# Interface edits in a minibinder against a Bacillus cereus group glycosyltransferase

A tryptophan sits midway along a β-strand at the binding site of the target, a glycosyltransferase from the Bacillus cereus group. The sequence shown may be one domain of the protein. All structures and binding effects described here are computed, and none is measured.

Target sequence: MITISLCMIVKNEEHTLDRCLQSVKGIPDEIIILDTGSIDRTKEIAKKWTNQVYNFKWIHDFSAARNEAFRHATMDYIFWLEMIF

Starting minibinder, 75 residues: SNPNSSKVRMELMPKKEVSEAVKKLLEGIGEKLEKGPEALAEFLEEQEKKATSEEERQIIEIYKVLLKLALEFNQ

Predicted complex (target, then binder):
């Protein structure tokens, strides 16, 4: 049996985040959200799913964001998910 | 990038050493991802029939969910 850390980068996803997390519900053992500067209800929504909601200043470098998520993740696999709209 | 590409980017990455069978599965998934969702879906069905470990079967199921998610957000 494998264990999964879901890692997401989000910004201003108040209309989509809950639906996305519902779609993968039951798969992750751990959820890590990196918020890159939301000004809407995104962080409020994220916090109902996990207490691992971190502010991350976006510097146009997905490697840096992935490294930050890796630092927080404690499970066997990292399930990396980013929403591009 | 291609404006018709996925609006959701996804990847399952091991944090620890994995078996050769799992490595080959993940490599094959990566190859089929480049070819598109239909190719990946077909590959996952084929690999499910051949899987010899629970780890392989769980990875396959996770990617089936990822495909569904990608299709949902690309409509």
């Amino acid at each position: 049996m494998i264990t999964i850390s879901l890692c997401m980068i989000v910004k201003n996803e108040e209309h989509t985040l809950d639906r996305c997390l519902q779609s993968v519900k039951g798969i992750p053992d751990e959820i890590i959200i990196l918020d890159t500067g939301s000004i809407d209800r995104t962080k409020e929504i994220a916090k109902k799913w996990t207490n691992q909601v971190y502010n991350f200043k976006w510097i146009h470098d997905f490697s840096a964001a992935r490294n930050e998520a890796f630092r927080h993740a404690t499970m066997d696999y990292i399930f990396w998910l980013e929403m591009i709209f | 990038s291609n404006p018709n590409s996925s609006k959701v980017r996804m990847e399952l990455m091991p944090k620890k050493e994995v078996s050769e069978a799992v490595k080959k599965l993940l490599e094959g998934i990566g190859e089929k991802l480049e070819k598109g969702p239909e190719a990946l879906a077909e590959f996952l069905e084929e690999q499910e029939k051949k899987a010899t470990s629970e780890e392989e079967r769980q990875i396959i199921e996770i990617y089936k969910v990822l495909l569904k998610l990608a299709l949902e957000f690309n409509q």

The binder's first strand pairs with the target strand around Trp80, while its third helix lies across a largely nonpolar surface. Each design is made from, and compared with, the best so far, called the reference. Residues belong to the binder unless assigned to the target.

## Design 1: p.Val8Leu/p.Leu12Gln

In the strand, Val8 touches target Leu81, and Leu12 touches target Tyr77 and Phe79. Predicted binding versus the reference is weaker, so neither edit is kept.

Leu8 shifts to target Met83, and Gln12 retains only target Phe79. A polar amide may suit the aromatic pair poorly, although either edit could be responsible.

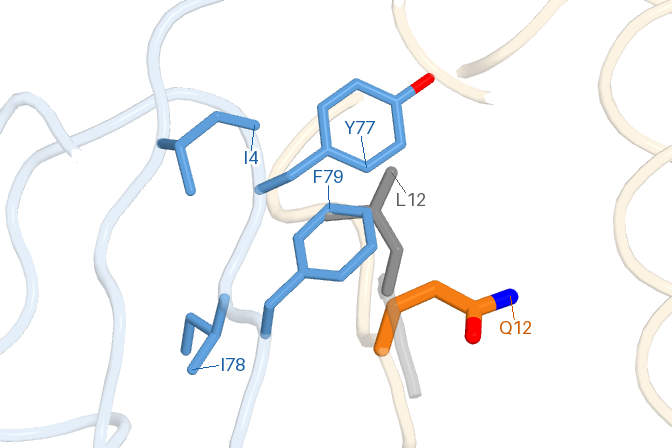
Close-up of p.Leu12Gln, with the old side chain gray, the new one orange, and target Ile4, Tyr77, Ile78 and Phe79 blue. Dashes in these pictures mark polar contacts in a single prediction; a bond that most other predictions lack is treated as absent in the text.

## Design 2: p.Met10Val/p.Met13Gln/p.Lys16Ile/p.Ile62Thr

Met10 grazes the target strand, and Met13 lies against target Arg66, Phe70, Ile78 and Trp80. Lys16 meets target Asp76, and Ile62 meets target Ile4 and Ile27. Per the model, the edits probably leave recognition intact, and the reference stands.

Gln13 keeps its backbone hydrogen bond but rests only on target Phe70. Ile16 adds target Tyr77 and Thr62 adds target Phe79, perhaps compensating.

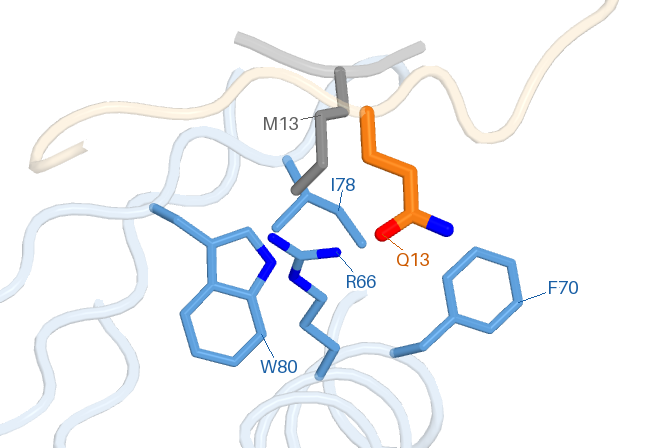
The p.Met13Gln edit beside target Arg66, Phe70, Ile78 and Trp80.

## Design 3: p.Val8His/p.Glu11Trp/p.Val18Met/p.Gln58Phe

Val8 touches target Leu81, Glu11 forms a salt bridge with target Arg66, Val18 brushes target Tyr77, and Gln58 hydrogen-bonds to the target Ile2 backbone. The edits are predicted to reduce affinity sharply and are dropped.

No reliable binding arrangement emerges, so contacts cannot explain the loss.

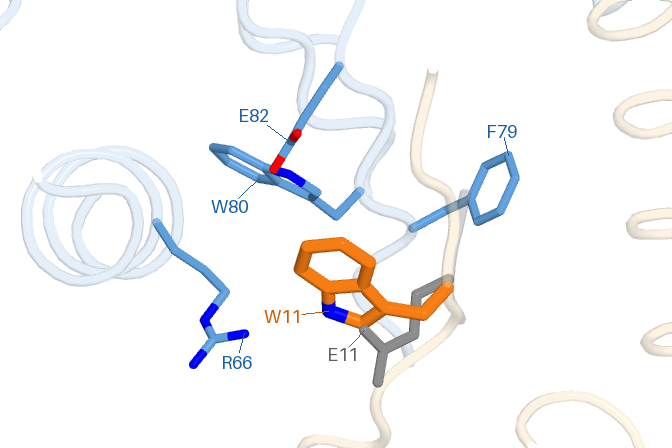
The p.Glu11Trp edit with target Arg66, Phe79, Trp80 and Glu82.

## Design 4: p.Lys7Met/p.Arg9Tyr/p.Lys15Leu/p.Gln58Met

Lys7 and Arg9 pair with target Ile84 and Glu82, respectively. Lys15 hydrogen-bonds to the target backbone at Phe70 and Ala73, as Gln58 does at target Ile2. This variant gives a predicted affinity loss and is set aside.

Tyr9 gains target Trp80, but those bonds from positions 7, 15 and 58 disappear. The added packing probably cannot replace them.

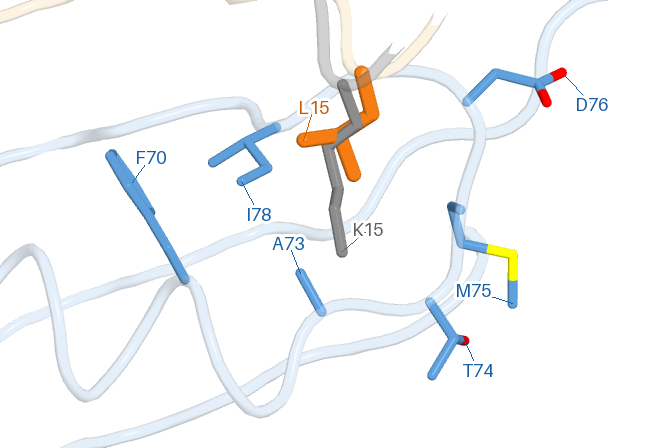
The p.Lys15Leu edit near target Phe70, Ala73, Asp76 and Ile78.

## Design 5: p.Lys15Glu/p.Ile59Val/p.Ile62Leu/p.Leu66Asn

Lys15 bonds to the target backbone, while helix residues Ile59, Ile62 and Leu66 together cover target Tyr77, Ile4, Ile27 and Phe79. Against the reference, modelled binding is far weaker, and the edits are discarded.

The binder cannot be placed with confidence. An acid near backbone carbonyls and an amide on the nonpolar helix face are plausible liabilities.

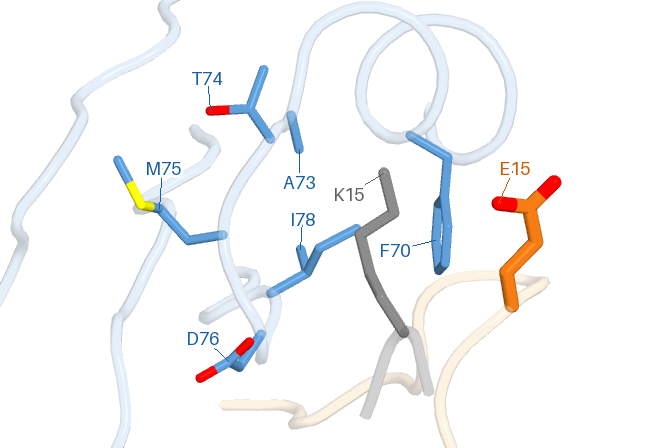
The p.Lys15Glu variant laid onto the earlier design's pose, near target Phe70, Ala73 and Asp76.

## Design 6: p.Val18Trp/p.Val22Leu/p.Glu55Leu/p.Gln58Trp

Both valines skim target Tyr77, Glu55 hydrogen-bonds to it, and Gln58 contacts target Met1 and Ile2. Per the model, the edits probably impair recognition severely, so none is retained.

The complex is too uncertain to interpret, though the edits add bulk and remove hydrogen-bonding side chains in one region.

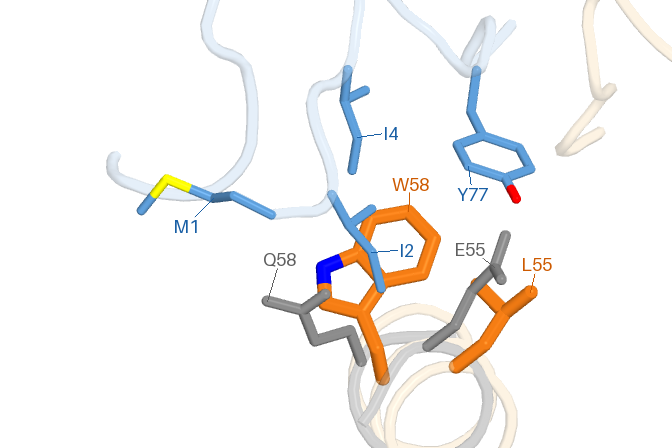
The p.Gln58Trp/p.Glu55Leu edits with target Met1, Ile2, Ile4 and Tyr77.

## Design 7: p.Gly30Gln/p.Leu66Phe

Gly30, in the first helix, makes no lasting target contact, and Leu66 touches only target Phe79. Compared with the reference, the pair is predicted to enhance affinity greatly. This design becomes the reference.

Phe66 reaches target Leu6, Val24, Ile27, Phe79 and Leu81, suggesting that its ring fills a hydrophobic pocket that leucine leaves partly empty. Gln30 stays off the interface but might stabilize its helix, so the contributions cannot be separated.

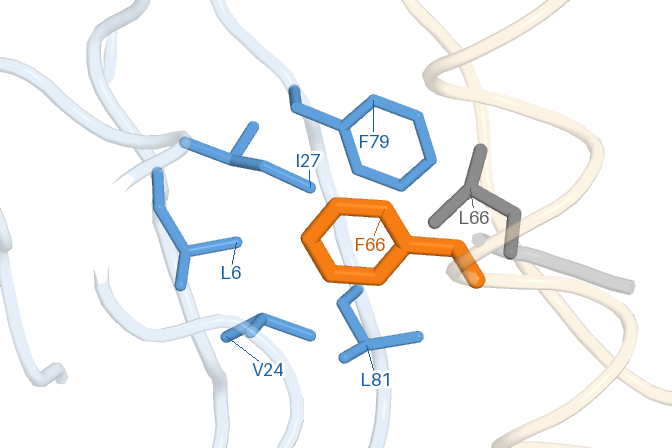
The p.Leu66Phe edit among target Leu6, Val24, Ile27, Phe79 and Leu81.

## Design 8: p.Met10Gln/p.Met13Gln/p.Lys16Tyr/p.Ile62Thr

Met10 touches target Phe79; Met13, target Arg66, Phe70 and Trp80; Lys16, target Asp76 and Tyr77; and Ile62, target Ile2, Ile4, Ile27 and Phe79. The variant shows a predicted affinity loss and is not kept.

Gln13 trades packing for a hydrogen bond to target Trp80, Tyr16 loses target Tyr77, and Thr62 loses target Ile2 and Ile27. Design 2 tolerates Gln13 and Thr62, so the other edits or the changed background may matter.

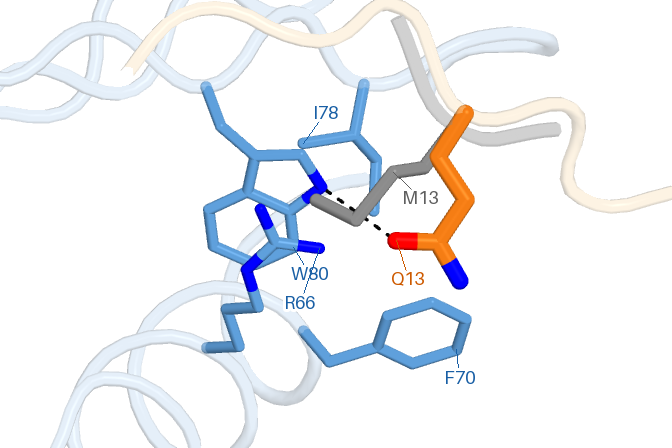
The p.Met13Gln edit with target Arg66, Phe70, Ile78 and Trp80.

## Design 9: p.Met10Val/p.Met13Glu/p.Phe66His/p.Phe73Leu

The methionines line the paired strands, Phe66 occupies the pocket, and Phe73 touches target Thr16, Arg19, Cys20 and Phe85. Predicted binding is much weaker than for the reference, which stays.

Glu13 gains a salt bridge with target Arg66, but His66 and Leu73 scarcely reach the target. Losing both phenyl rings probably outweighs the new charge pair.

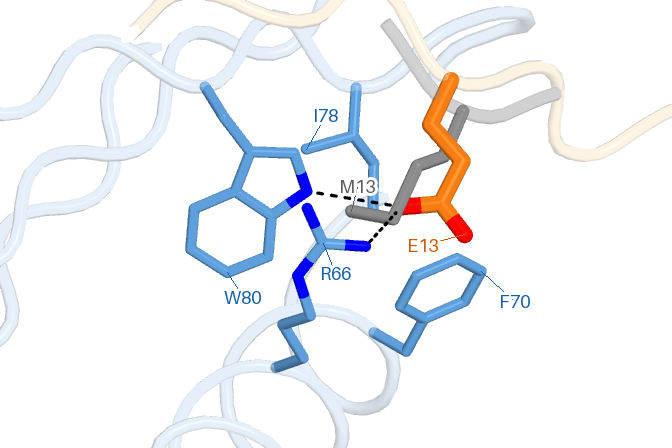
The p.Met13Glu edit beside target Arg66, Phe70, Ile78 and Trp80.

## Design 10: p.Leu12Ile/p.Val65Ile

Leu12 rests on target Tyr77 and Phe79, and Val65 on target Ile27. Per the model, the pair probably impairs recognition greatly, and it is dropped.

Both isoleucines keep the same partners, while Phe73 loses target Thr16. The contacts do not explain so large an effect.

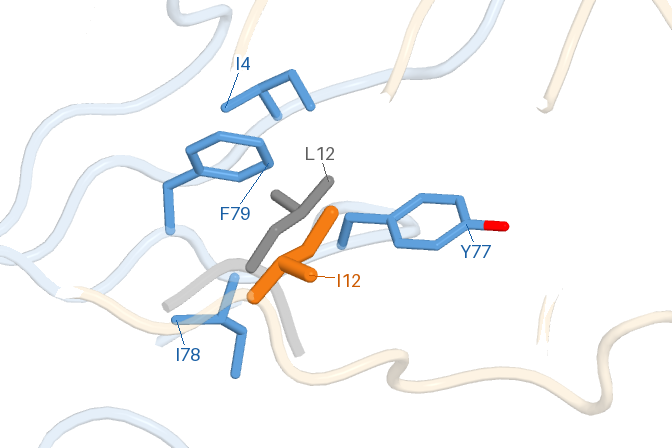
The p.Leu12Ile edit with target Ile4, Tyr77, Ile78 and Phe79.

## Design 11: p.Glu11Phe/p.Met13Gln/p.Ile62Thr/p.Phe66Gln

Glu11 and Met13 engage target Arg66 and Trp80, while Ile62 and Phe66 cover the surface around target Phe79. The edits are predicted to reduce affinity markedly and are not carried forward.

Phe11 exchanges a salt bridge for packing, Thr62 makes only glancing contact, and Gln66 keeps just target Phe79. Lost hydrophobic burial along the helix is a likely cause.

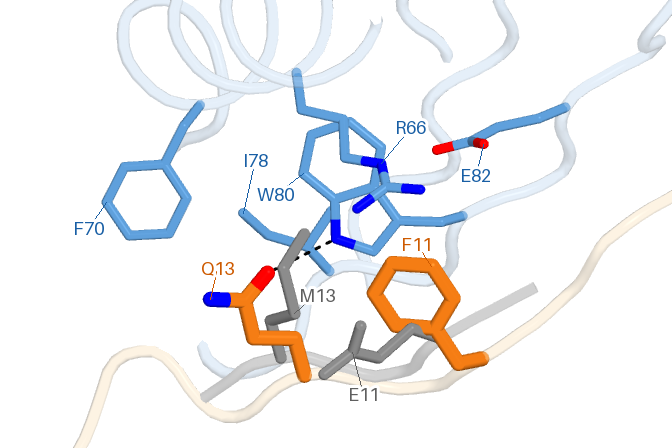
The p.Met13Gln/p.Glu11Phe edits near target Arg66, Phe70, Trp80 and Glu82.

## Design 12: p.Lys7Arg/p.Glu11Gly/p.Leu12Met/p.Gln58Glu

Lys7 has no stable partner in the reference. Glu11 bridges to target Arg66, Leu12 touches target Tyr77 and Phe79, and Gln58 meets target Met1 and Ile2. This variant yields a predicted affinity gain and becomes the reference.

Arg7 pairs with the target Ile84 backbone and touches target Phe85. Gly11 loses the salt bridge but keeps its backbone bond to target Trp80, while Met12 and Glu58 retain their predecessors' partners. Firmer anchoring at the strand's end may help, though no edit is isolated.

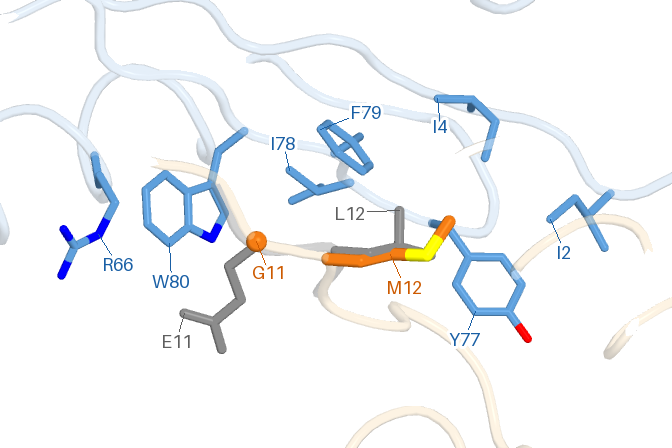
The p.Leu12Met/p.Glu11Gly edits with target Arg66, Tyr77, Phe79 and Trp80.

## Design 13: p.Gly11Trp/p.Met13Phe/p.Ile62Asn/p.Val65Met

Gly11 and Met13 pair with target Trp80 and Ile78, respectively. Ile62 touches target Ile2, Ile4, Ile27 and Phe79, and Val65 shares target Ile27. Versus the reference, computed binding is far weaker, and the edits are discarded.

Both new rings reach target Phe62, but Asn62 keeps only target Ile4, and Arg7 loses its contacts. Extra strand packing apparently cannot offset these losses.

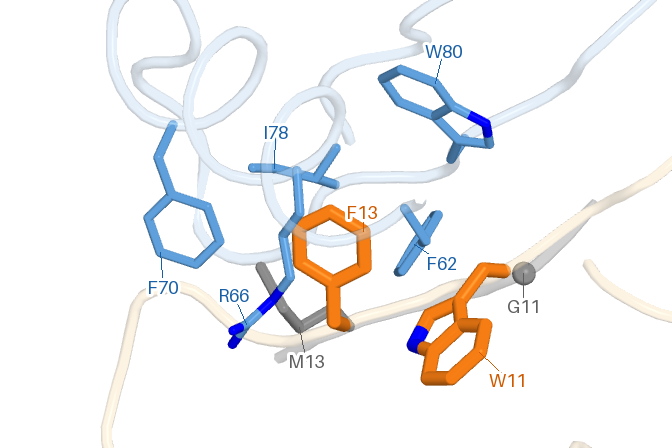
The p.Met13Phe/p.Gly11Trp edits beside target Phe62, Arg66, Phe70 and Trp80.

## Design 14: p.Ser6His/p.Arg9Phe/p.Glu55Asp/p.Phe66Tyr

Ser6 grazes target Ile84, Arg9 forms a salt bridge with target Glu82, Glu55 hydrogen-bonds to target Tyr77, and Phe66 fills the pocket. Per the model, recognition is probably much impaired, so the reference stands.

Phe9 cannot form the bridge, and the shorter Asp55 loses its bond. Tyr66 keeps the pocket contacts, though burying its hydroxyl may add a cost.

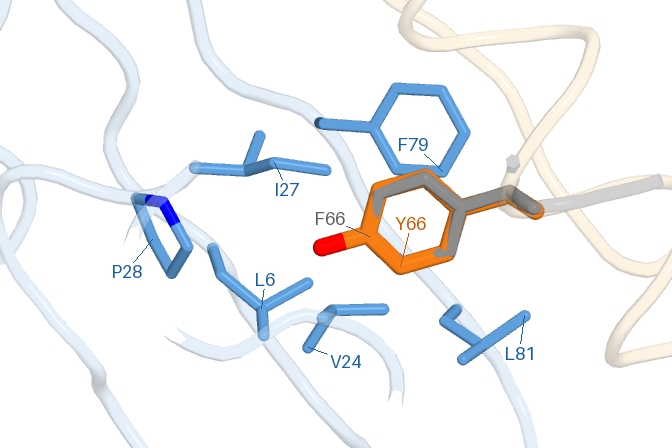
The p.Phe66Tyr edit among target Leu6, Val24, Ile27, Phe79 and Leu81.

## Design 15: p.Arg7Lys/p.Met12Leu

Arg7 engages target Ile84 and Phe85, and Met12 lies on target Tyr77 and Phe79. Restoring both starting residues is predicted to reduce affinity, so Arg7 and Met12 stay.

Lys7 only brushes target Phe85, whereas Leu12 keeps both aromatic partners. At least one of these positions appears to matter, and the contacts point tentatively to position 7.

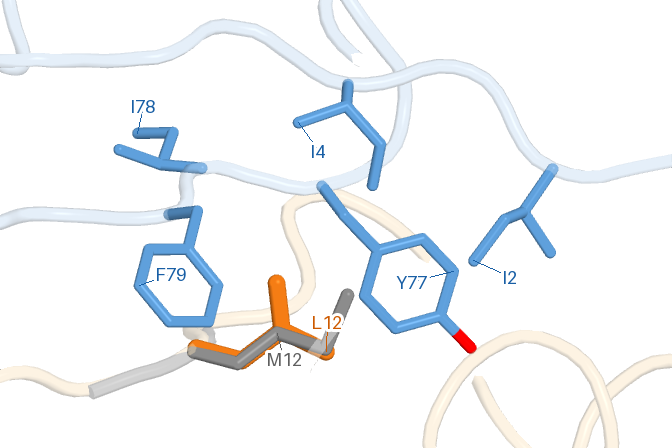
The p.Met12Leu edit with target Ile2, Ile4, Tyr77 and Phe79.

## Design 16: p.Glu58Phe/p.Phe66Trp

Glu58 hydrogen-bonds to the target Ile2 backbone, and Phe66 contacts target Leu6, Val24, Phe79 and Leu81. The variant gives a large predicted affinity loss and is set aside.

Trp66 adds target Cys20, but Phe58 lacks the hydrogen bond and Ile62 loses target Ile2. The larger ring may crowd the pocket, or the missing bond may loosen the helix.

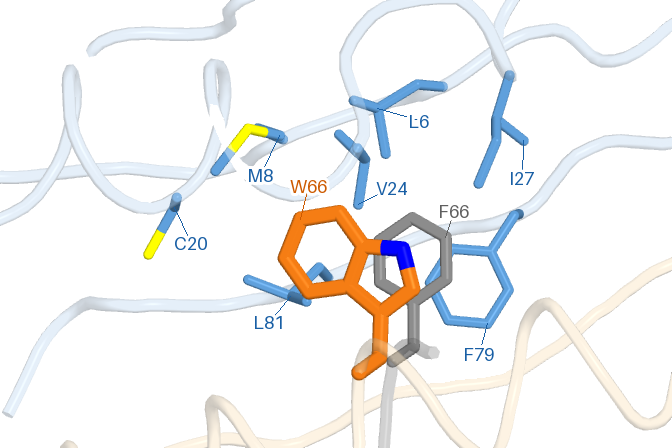
The p.Phe66Trp edit among target Leu6, Cys20, Val24, Phe79 and Leu81.

## Design 17: p.Met13Glu/p.Leu33Ala/p.Glu58Gln/p.Leu69Pro

Met13 touches target Phe70, Glu58 meets target Met1 and Ile2, and Leu69 rests on target Cys20. Leu33 lies off the interface. Predicted binding versus the reference is weaker, and no edit is kept.

Glu13 and Gln58 preserve their contacts, while Pro69 shifts to target Ser23 and Val65 loses target Ile27. Proline may distort the helix, and Ala33 could weaken the binder's fold.

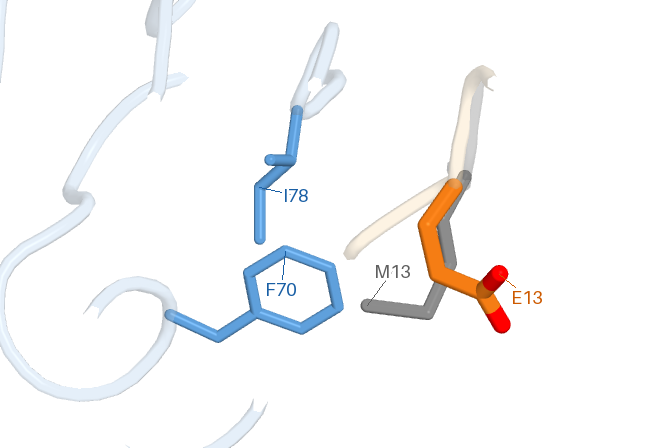
The p.Met13Glu edit beside target Phe70 and Ile78.

## Design 18: p.Lys16Leu/p.Phe66Ile

Lys16 lies against target Asp76 and Tyr77, and Phe66 sits in the pocket. Compared with the reference, the pair is predicted to reduce affinity greatly and is dropped.

Leu16 hardly reaches target Asp76, and Ile66 touches only target Phe79. As with the starting leucine, an aliphatic side chain probably underfills the pocket.

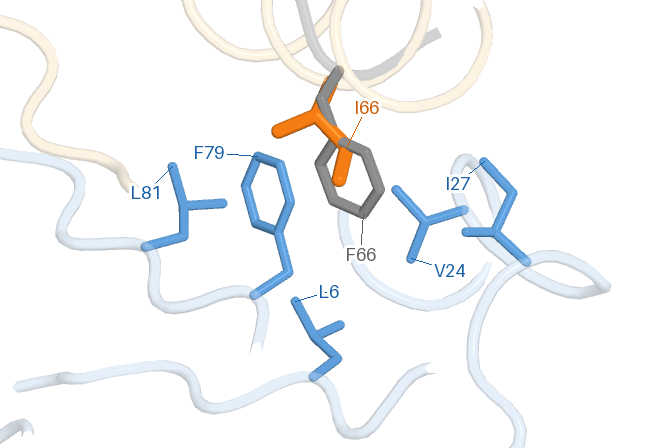
The p.Phe66Ile edit among target Leu6, Val24, Ile27, Phe79 and Leu81.

## The resulting binder and what the target favors

Design 12 is the best overall, carrying p.Lys7Arg/p.Glu11Gly/p.Leu12Met/p.Gly30Gln/p.Gln58Glu/p.Leu66Phe. Its interface is confidently modelled, and its predicted binding is far stronger than that of the starting design.

Final sequence: SNPNSSRVRMGMMPKKEVSEAVKKLLEGIQEKLEKGPEALAEFLEEQEKKATSEEEREIIEIYKVFLKLALEFNQ

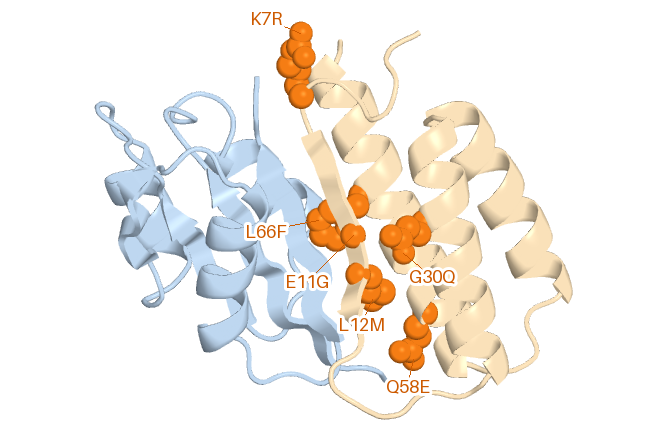
The whole final complex, with the target pale blue, the binder pale orange, and side chains that differ from the start as orange spheres.

The predictions favor a binder that pairs its backbone, from positions 7 to 15, with the target between Asp76 and Ile84, and covers the neighboring nonpolar surface with a helix. Because every design combines edits, individual preferences remain inferences.

The clearest preference is for phenylalanine at position 66, against target Leu6, Val24, Phe79 and Leu81. Nonpolar Ile62, Val65, Leu69 and Phe73 surround it, and positions 55 and 58 appear to suit side chains long and polar enough to hydrogen-bond to target Tyr77 and the target Ile2 backbone. Along the strand, the predictions favor Arg7 together with Met12, Arg9 opposite target Glu82, and Lys15 beside the target Ala73 backbone. The salt bridge from position 11 seems dispensable.

They disfavor designs with a smaller, larger or more polar residue at position 66, proline within the contact helix, or hydrophobic replacements for the hydrogen-bonding side chains. Aromatic residues at positions 9, 11 and 58 occur only in designs with weaker predicted binding, even where they add contacts.